Biochemist: Which surface of the target does this nanobody cover?

Structural biologist: A largely helical face of a DUF2267 domain-containing protein from Halostagnicola, where hydrophobic side chains lie among acidic ones. Every structure and binding outcome here is computed rather than measured.

Biochemist: The target sequence is: MERDEFYQTVEQRAELADREDAVDATRAVVRTLGEQLETDDAQRLHGELPEGIGDELTEGSDDERLSGEEFNQRIEKRATRVDTGDAETVAVAVVTTLLEHVDETERERLLERLEAFGYDELLEDIEAIDAG

The starting binder, numbered sequentially rather than by an antibody scheme, is: EVQLVESGGGLVQAGESLRLSCAASGSALLIIFMGWYRQPPGKQREGVAAILLSGEILYAESVKGRFAISKANAKNTVYLQMNSLRPEDTAVYYCKVLALFNSYWGQGTQVTVSS

Folding the sequences together gives this model.
Amino acid sequence: MERDEFYQTVEQRAELADREDAVDATRAVVRTLGEQLETDDAQRLHGELPEGIGDELTEGSDDERLSGEEFNQRIEKRATRVDTGDAETVAVAVVTTLLEHVDETERERLLERLEAFGYDELLEDIEAIDAG
Amino acid sequence: EVQLVESGGGLVQAGESLRLSCAASGSALLIIFMGWYRQPPGKQREGVAAILLSGEILYAESVKGRFAISKANAKNTVYLQMNSLRPEDTAVYYCKVLALFNSYWGQGTQVTVSS
């Protein structure tokens, strides 16, 4: 739950070269995640995150819907130290660390929002099961 | 690189049970869908059951009440308990994992149910 520990965990999970890479990656991912949250949801999650990290989440909240590809592209554009091939790895590392950090109630709410990120393919999978 | 390892298929008589498992290994994954499809002989692949990231469970109508899906989050492993098997359940069963940005398919495991 401390900011330094958060960055260390991201650094290890994404196998990043140093702490500056982890800080850059966290900022890019959290800002992009925040853009897909309603203001109320972003504010609640902010209260559970280390200062600075939570600020990135709320600064851009806009209840915007992105495909997984669009989400990845925004991370690539925002990150100054992450290569094109690393955006998904970085996103997974940051989101997983965030999910572990928050309490069970906020974790469940965030998980429901993350299911929407893979929206088109997830809907196709759901429809395939309903048709079976 | 992510790999899916399926196991548990085989030949059984109608009315018997089998348990399939599928373990995802490789890079760290944020999995939003873990599930099973099947392809009966001469037919198109069809969905069977899944667990979503939220914990919501979905079943095809044809298997409700007979099949039960579960997962072990710590192992990224999904299980399909198949009870009261019927000859029409004969198919190659495929594990599918949808991660946040990519999807992955297993190689398939044969399930054959004789009358």
């Amino acid at each position: 739950m401390e900011r330094d520990e958060f960055y260390q965990t991201v650094e290890q999970r994404a196998e990043l070269a140093d702490r500056e890479d982890a800080v850059d990656a966290t900022r890019a991912v959290v800002r992009t995640l925040g853009e897909q949250l309603e203001t109320d949801d972003a504010q609640r999650l902010h209260g559970e995150l280390p200062e600075g990290i939570g600020d990135e989440l709320t600064e851009g909240s806009d209840d915007e819907r992105l495909s997984g590809e669009e989400f990845n592209q925004r991370i690539e554009k925002r990150a100054t130290r992450v290569d094109t091939g690393d955006a998904e790895t970085v996103a997974v590392a940051v989101v997983t660390t965030l999910l572990e950090h928050v309490d069970e109630t906020e974790r469940e709410r965030l998980l429901e929002r993350l299911e929407a990120f893979g929206y088109d393919e997830l809907l196709e999978d759901i429809e395939a099961i309903d048709a079976g | 690189e992510v790999q899916l390892v399926e196991s548990g298929g085989g030949l059984v008589q109608a009315g018997e049970s089998l348990r399939l498992s599928c373990a995802a290994s490789g890079s760290a994954l944020l999995i939003i869908f873990m599930g099973w499809y099947r392809q009966p002989p001469g037919k198109q692949r069809e969905g069977v059951a899944a667990i979503l990231l939220s914990g919501e469970i979905l079943y095809a109508e044809s298997v409700k009440g007979r099949f039960a899906i579960s997962k072990a989050n710590a192992k990224n492993t999904v299980y399909l308990q198949m009870n009261s098997l019927r000859p029409e359940d004969t198919a190659v069963y495929y594990c599918k994992v949808l991660a946040l940005f990519n999807s992955y398919w297993g190689q398939g495991t044969q399930v054959t149910v004789s009358s």

In CDR1, Leu29 grazes target Val92. Would you expect Leu29Ile to destabilise the complex?

Structural biologist: No, predicted stability stays about the same. Isoleucine makes equally marginal contact, and the baseline keeps leucine.

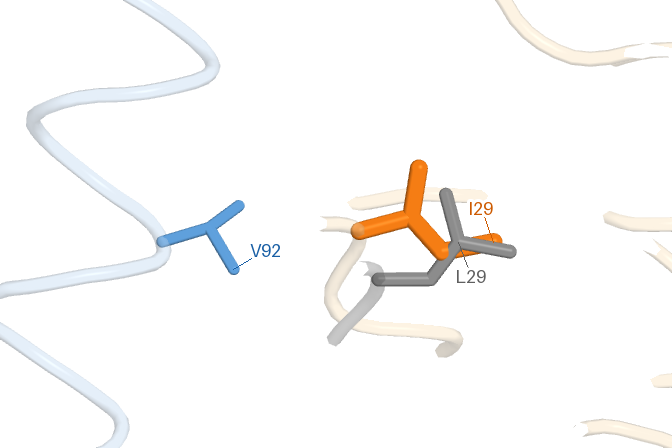
Leu29Ile beside target Val92, with the old side chain gray, the new one orange and target residues blue. Throughout, dashed lines are the polar contacts of just the one model drawn; the discussion ignores those that don't recur across predictions.

Biochemist: Leu98 in CDR3 rests against target Glu121 and Leu122. Does Leu98Lys damage the interface?

Structural biologist: No, binding is predicted to hold. Lysine forms a salt bridge with Glu121, but the binder shifts, and contacts gained and lost seem to balance. The baseline stands.

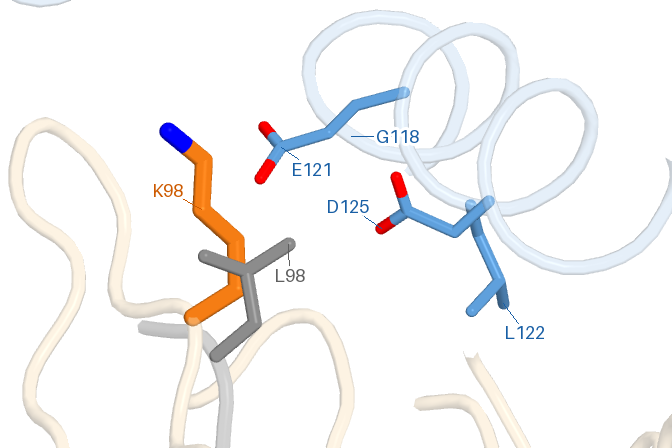
Leu98Lys with target Glu121 and Leu122.

Biochemist: Lys96 in CDR3 forms salt bridges with target Glu121 and Asp125. Does Lys96Asn improve, impair or maintain binding?

Structural biologist: It impairs predicted binding, so lysine stays. The variant cannot be placed reliably, but short, neutral asparagine presumably forfeits that charge pairing.

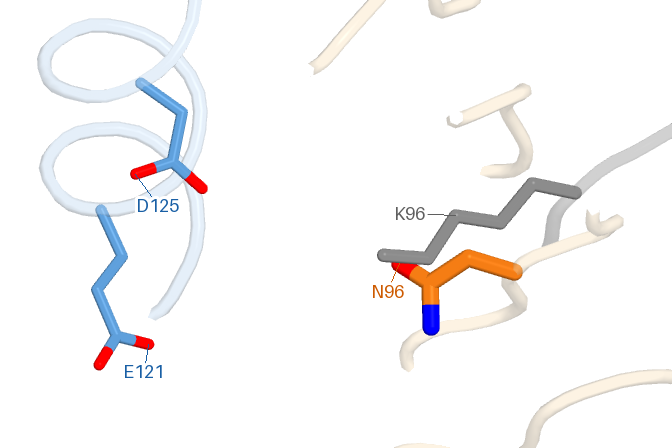
Lys96Asn with target Glu121 and Asp125.

Biochemist: Tyr59 in CDR2 just reaches target Ile129. Would Tyr59Phe hurt the binder's grip?

Structural biologist: No, modelled binding holds steady. Phenylalanine brushes Ile129 too, suggesting the hydroxyl matters little. The baseline is unchanged.

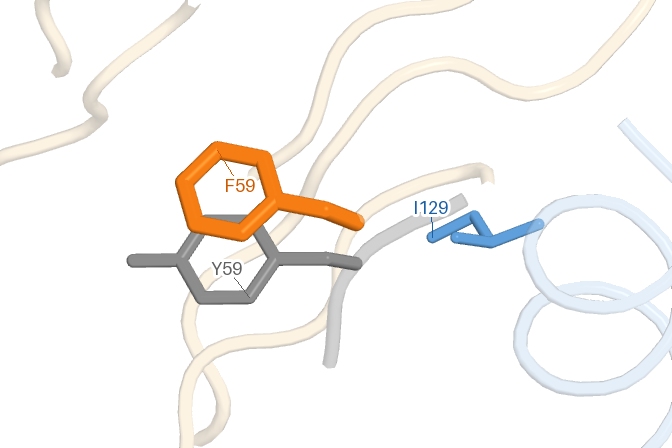
Tyr59Phe beside target Ile129.

Biochemist: Phe33 in CDR1 contacts target Leu122, Asp125 and Ile129, while Ala50 in CDR2 grazes Ile129. Which way does Phe33Tyr with Ala50Trp shift affinity?

Structural biologist: Predicted affinity drops, and neither is kept. No dependable pose emerges. The added bulk may crowd the target helix, but neither mutation can be blamed alone.

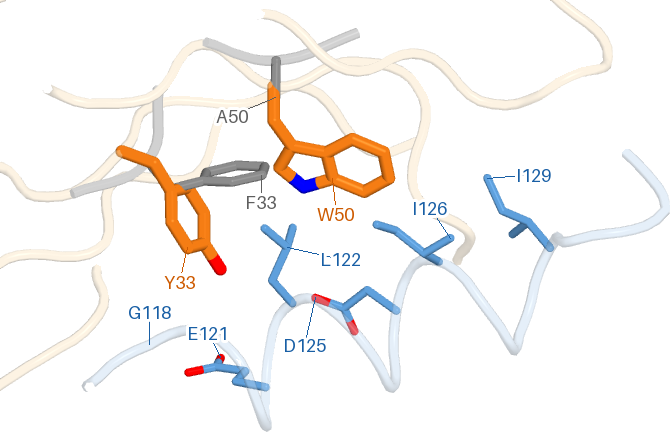
Phe33Tyr and Ala50Trp with target Leu122, Asp125 and Ile129.

Biochemist: Leu53 in CDR2 touches target Leu111, Leu114 and Glu115, while Ala99 in CDR3 has no steady partner. Is Leu53Val with Ala99Val favourable?

Structural biologist: Yes, the prediction is favourable, and both enter the baseline. Val53 gives up Leu114 but keeps the other contacts, including a backbone hydrogen bond to Glu115, and Val99 brushes target Val92. The binder shifts, bringing its Ile32 onto target Leu114 and Glu115, and its Leu30 onto target Leu99. That repacking may explain the gain, though either mutation could drive it.

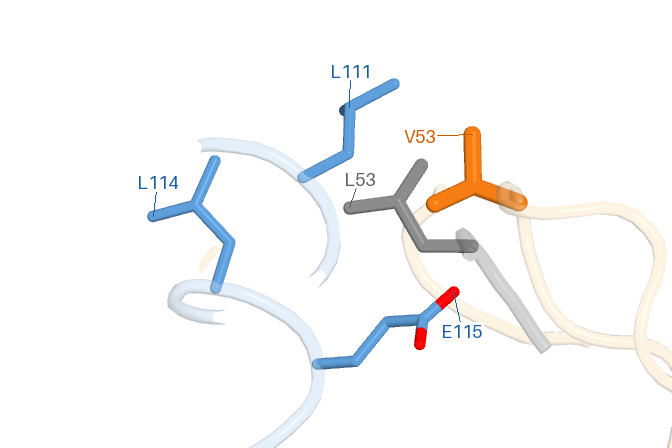
Leu53Val with target Leu111, Leu114 and Glu115.

Biochemist: Leu52 in CDR2 now lies against target Glu115 and Tyr119, and Tyr104 in CDR3 hydrogen-bonds to target Glu88. Would Leu52Ile with Tyr104Ile destabilise the complex?

Structural biologist: Yes, predicted stability falls, so both are dropped. In a shifted pose, Ile52 only skims target Leu122 and Ile104 has no consistent partner. Lost packing, the lost hydrogen bond or both could be responsible.

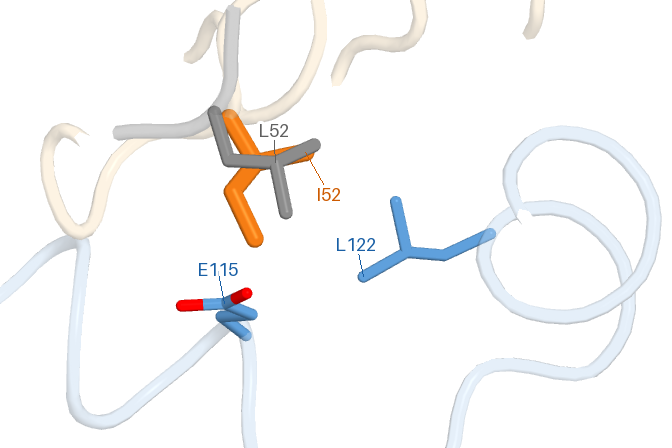
Leu52Ile near target Glu115 and Leu122, with the old binder laid onto the new pose.

Biochemist: Binder Leu98 now only grazes target Gly118. Does Leu98Arg damage the interface?

Structural biologist: Yes, predicted binding suffers badly, and the baseline stands. Arginine forms a salt bridge with target Glu121, while the binder moves and loses packing against target Tyr119 and Leu122. Lysine makes that bridge harmlessly in the starting design, so this particular rearrangement is the likelier cost.

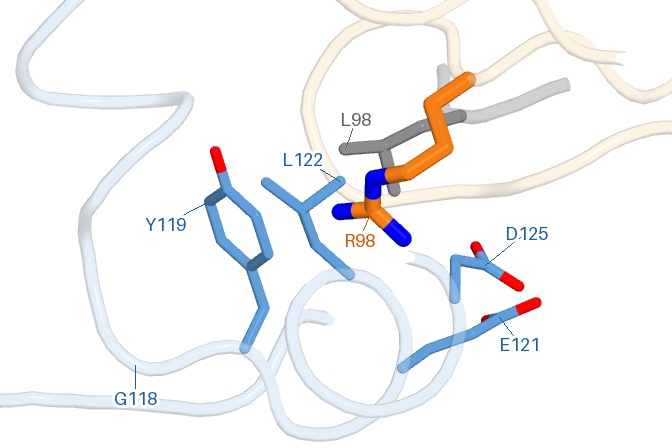
Leu98Arg with target Gly118, Glu121 and Leu122.

Biochemist: Leu30 in CDR1 sits against target Val95 and Leu99, with binder Leu98 still skimming target Gly118. Estimate the effect of Leu30Tyr with Leu98Ile.

Structural biologist: Computed binding is severely impaired, and neither is kept. There is no trustworthy pose to explain why. Tyrosine may be too large for that hydrophobic patch, but its effect is not isolated.

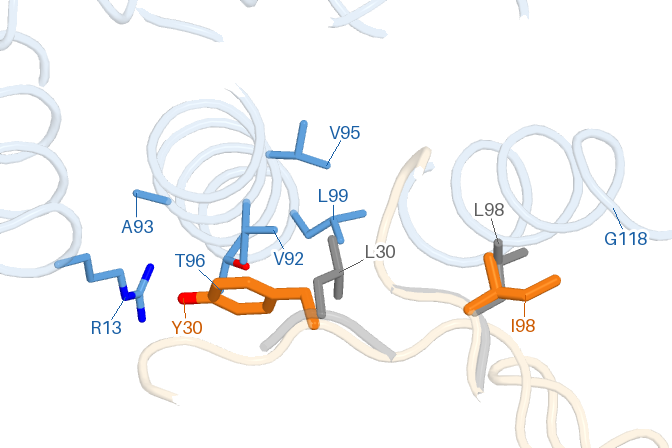
Leu30Tyr and Leu98Ile near target Val95, Leu99 and Gly118, with the variant laid onto the earlier pose.

Biochemist: Would Leu98Asn with Tyr104Ala hurt the grip, given the old residues' light touch on target Gly118 and hydrogen bond to target Glu88?

Structural biologist: Yes, modelled binding weakens, so the baseline stays. Neither new residue holds a contact, and binder Lys96 loses its salt bridge to target Glu121. Both variants lacking Tyr104 fare worse, which hints at its value without proving it.

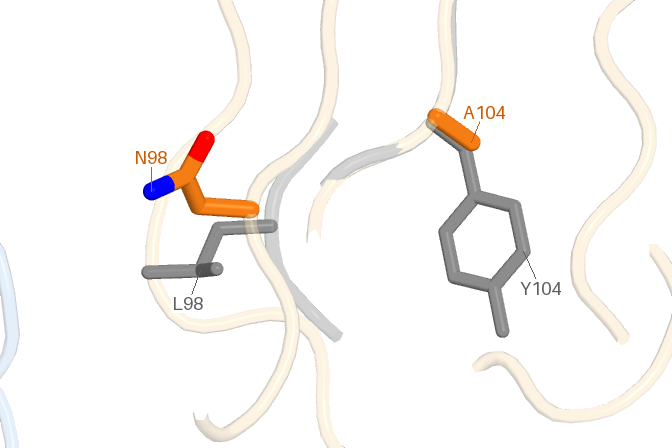
Leu98Asn and Tyr104Ala, with the old binder laid onto the new pose.

Biochemist: Back to binder Leu52, against target Glu115 and Tyr119. In which direction does Leu52Thr move affinity?

Structural biologist: Neither; predicted affinity is about unchanged. Threonine loses Tyr119 but hydrogen-bonds to Glu115, plausibly an even trade. The baseline keeps leucine.

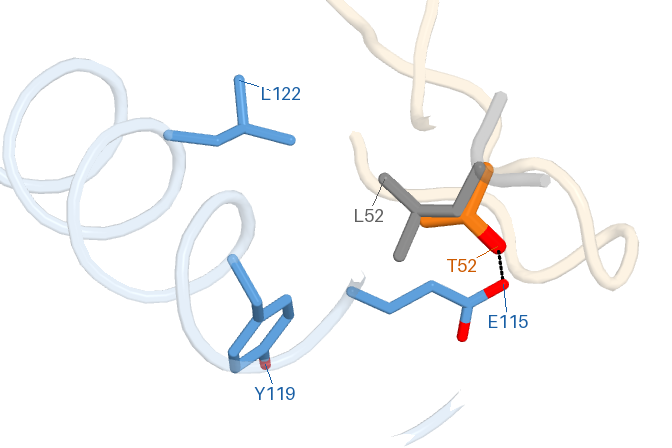
Leu52Thr with target Glu115, Tyr119 and Leu122.

Biochemist: Is Leu30Thr favourable, where the binder's leucine meets target Val95 and Leu99?

Structural biologist: No, it is predicted to be unfavourable, and leucine stays. Threonine keeps Leu99 and hydrogen-bonds to target Thr96 but loses Val95, while binder Leu100 leaves target Ala91 and Leu114. The polar bond apparently cannot repay the lost hydrophobic packing.

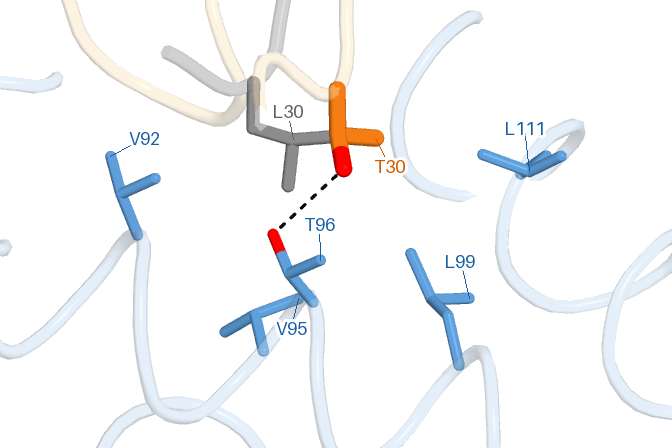
Leu30Thr with target Val95, Thr96 and Leu99.

Biochemist: Binder Leu29 and Val99 both brush target Val92. Would you expect Leu29Glu with Val99Phe to destabilise the complex?

Structural biologist: Yes, the modelled complex is less stable, so neither carries forward. Phe99 settles against Val92, but Glu29 lies near target Glu100, and binder Leu30 and Leu100 lose some packing. Charge repulsion, the larger ring or both may be the cause.

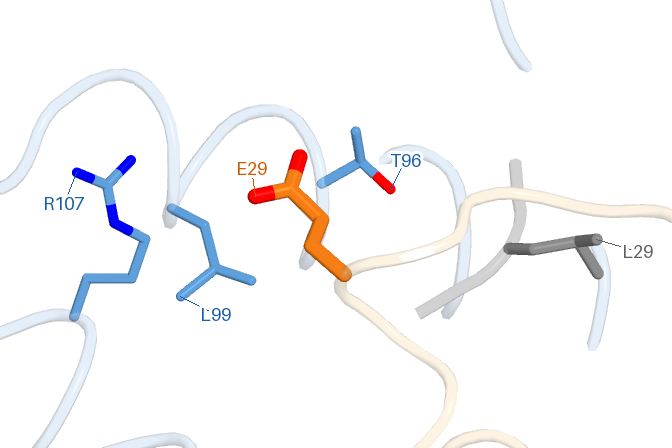
Leu29Glu near target Thr96, Leu99 and Arg107, with the old binder laid onto the new pose.

Biochemist: Binder Phe33 now makes only glancing contact with target Gly118 and Leu122. Does Phe33Ile damage the interface?

Structural biologist: No, predicted binding benefits, and Ile33 joins the baseline. It nestles against both residues, although some packing elsewhere is lost. A compact, branched side chain probably fits this spot better than the ring.

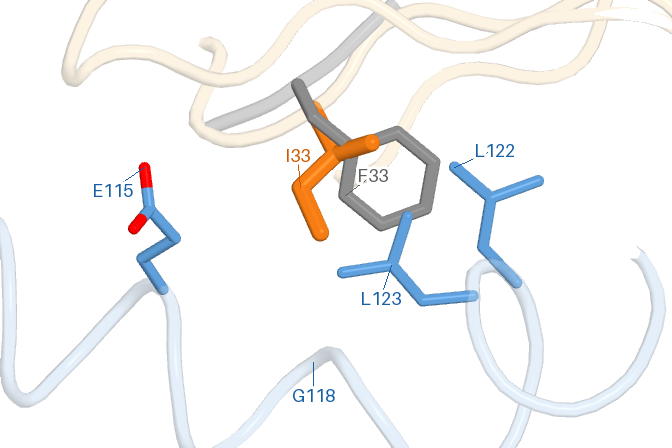
Phe33Ile with target Gly118 and Leu122.

Biochemist: On this baseline, binder Leu98 still grazes target Gly118. Does Leu98Arg improve, impair or maintain binding here?

Structural biologist: It improves predicted binding and is kept. Rather than pairing with target Glu121, arginine hydrogen-bonds to the backbone of target Leu114 and Phe117 and lies against Phe117. Binder Leu52 and Glu56 also gain contact with target Tyr119. Only Phe33Ile separates this from the earlier arginine variant, so the smaller residue may allow a pose where the guanidinium reaches backbone carbonyls at the helix end.

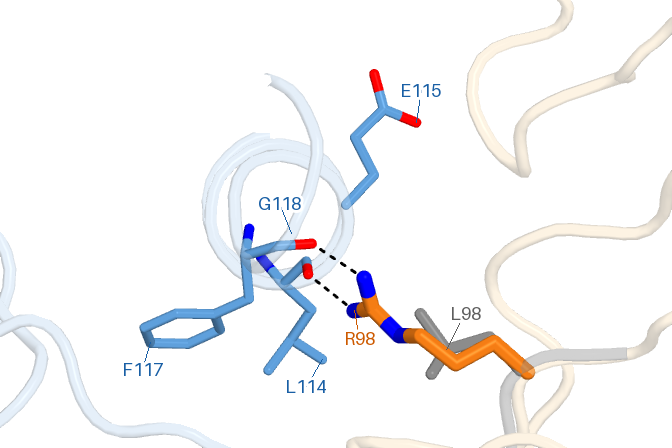
Leu98Arg with target Leu114, Phe117 and Gly118.

Biochemist: Glu56 in CDR2 touches and hydrogen-bonds to target Tyr119, close to target Glu115. Would Glu56Ser hurt the grip?

Structural biologist: No, binding is expected to hold steady. Serine makes no lasting contact, so relief of repulsion from Glu115 may offset losing the bond. The baseline keeps glutamate.

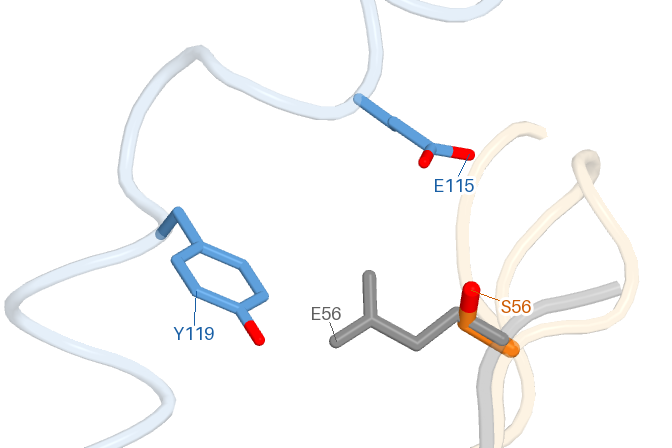
Glu56Ser with target Glu115 and Tyr119.

Biochemist: Binder Ile33 rests on target Leu122, and Phe101 in CDR3 on target Gly68, Phe71, Leu114 and Phe117. Which way does Ile33Met with Phe101Ile shift affinity?

Structural biologist: Computed affinity barely moves, and neither is adopted. Met33 only brushes Leu122, while Ile101 keeps all those partners except Leu114. Staying hydrophobic may be enough.

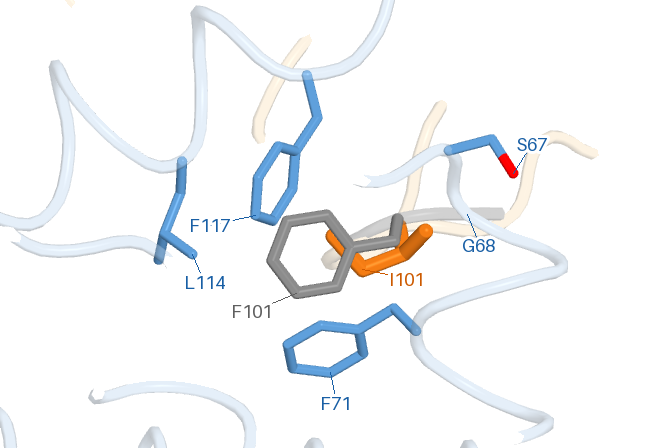
Phe101Ile with target Gly68, Phe71, Leu114 and Phe117.

Biochemist: Which design is best overall?

Structural biologist: The one carrying Phe33Ile, Leu53Val, Leu98Arg and Ala99Val. It is predicted to bind far better than the start, with a confidently modelled interface.

Its sequence is: EVQLVESGGGLVQAGESLRLSCAASGSALLIIIMGWYRQPPGKQREGVAAILVSGEILYAESVKGRFAISKANAKNTVYLQMNSLRPEDTAVYYCKVRVLFNSYWGQGTQVTVSS

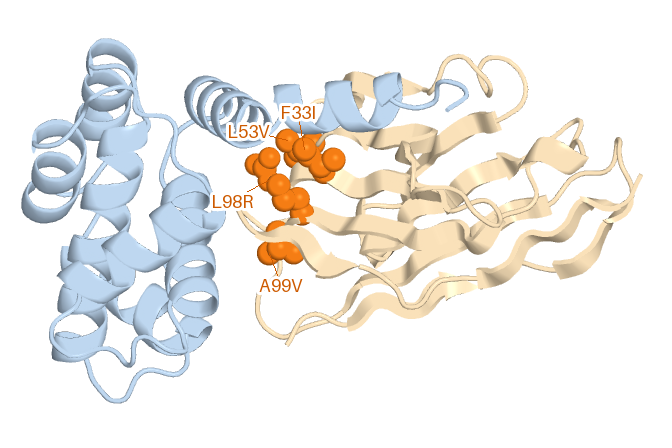
The final complex, with the target pale blue, the binder pale orange and side chains that differ from the start as orange spheres.

Biochemist: What does this target want from a binder?

Structural biologist: The predictions favour a closely fitted hydrophobic centre. Binder Leu30 and Leu100 cover the patch around target Val95, Ile32 and Val53 cover target Leu114 and Leu111 respectively, and Phe101 meets target Phe71 and Phe117. At binder position 33, facing target Leu122, isoleucine is preferred to phenylalanine.

Around that centre they favour hydrogen-bond donors: binder Tyr37 for target Asp125, Ser54 for target Glu115, and Asn102 and Tyr104 for target Glu88. Binder Arg98 helps alongside Ile33, where it reaches the target backbone, but is strongly disfavoured alongside Phe33.

They argue against threonine at binder position 30 and asparagine at 96. Paired mutations also caution, less firmly, against enlarging 33 and 50 together, removing Tyr104, or placing an acid at 29 near target Glu100. A new salt bridge or hydrogen bond has to be weighed against the packing it displaces.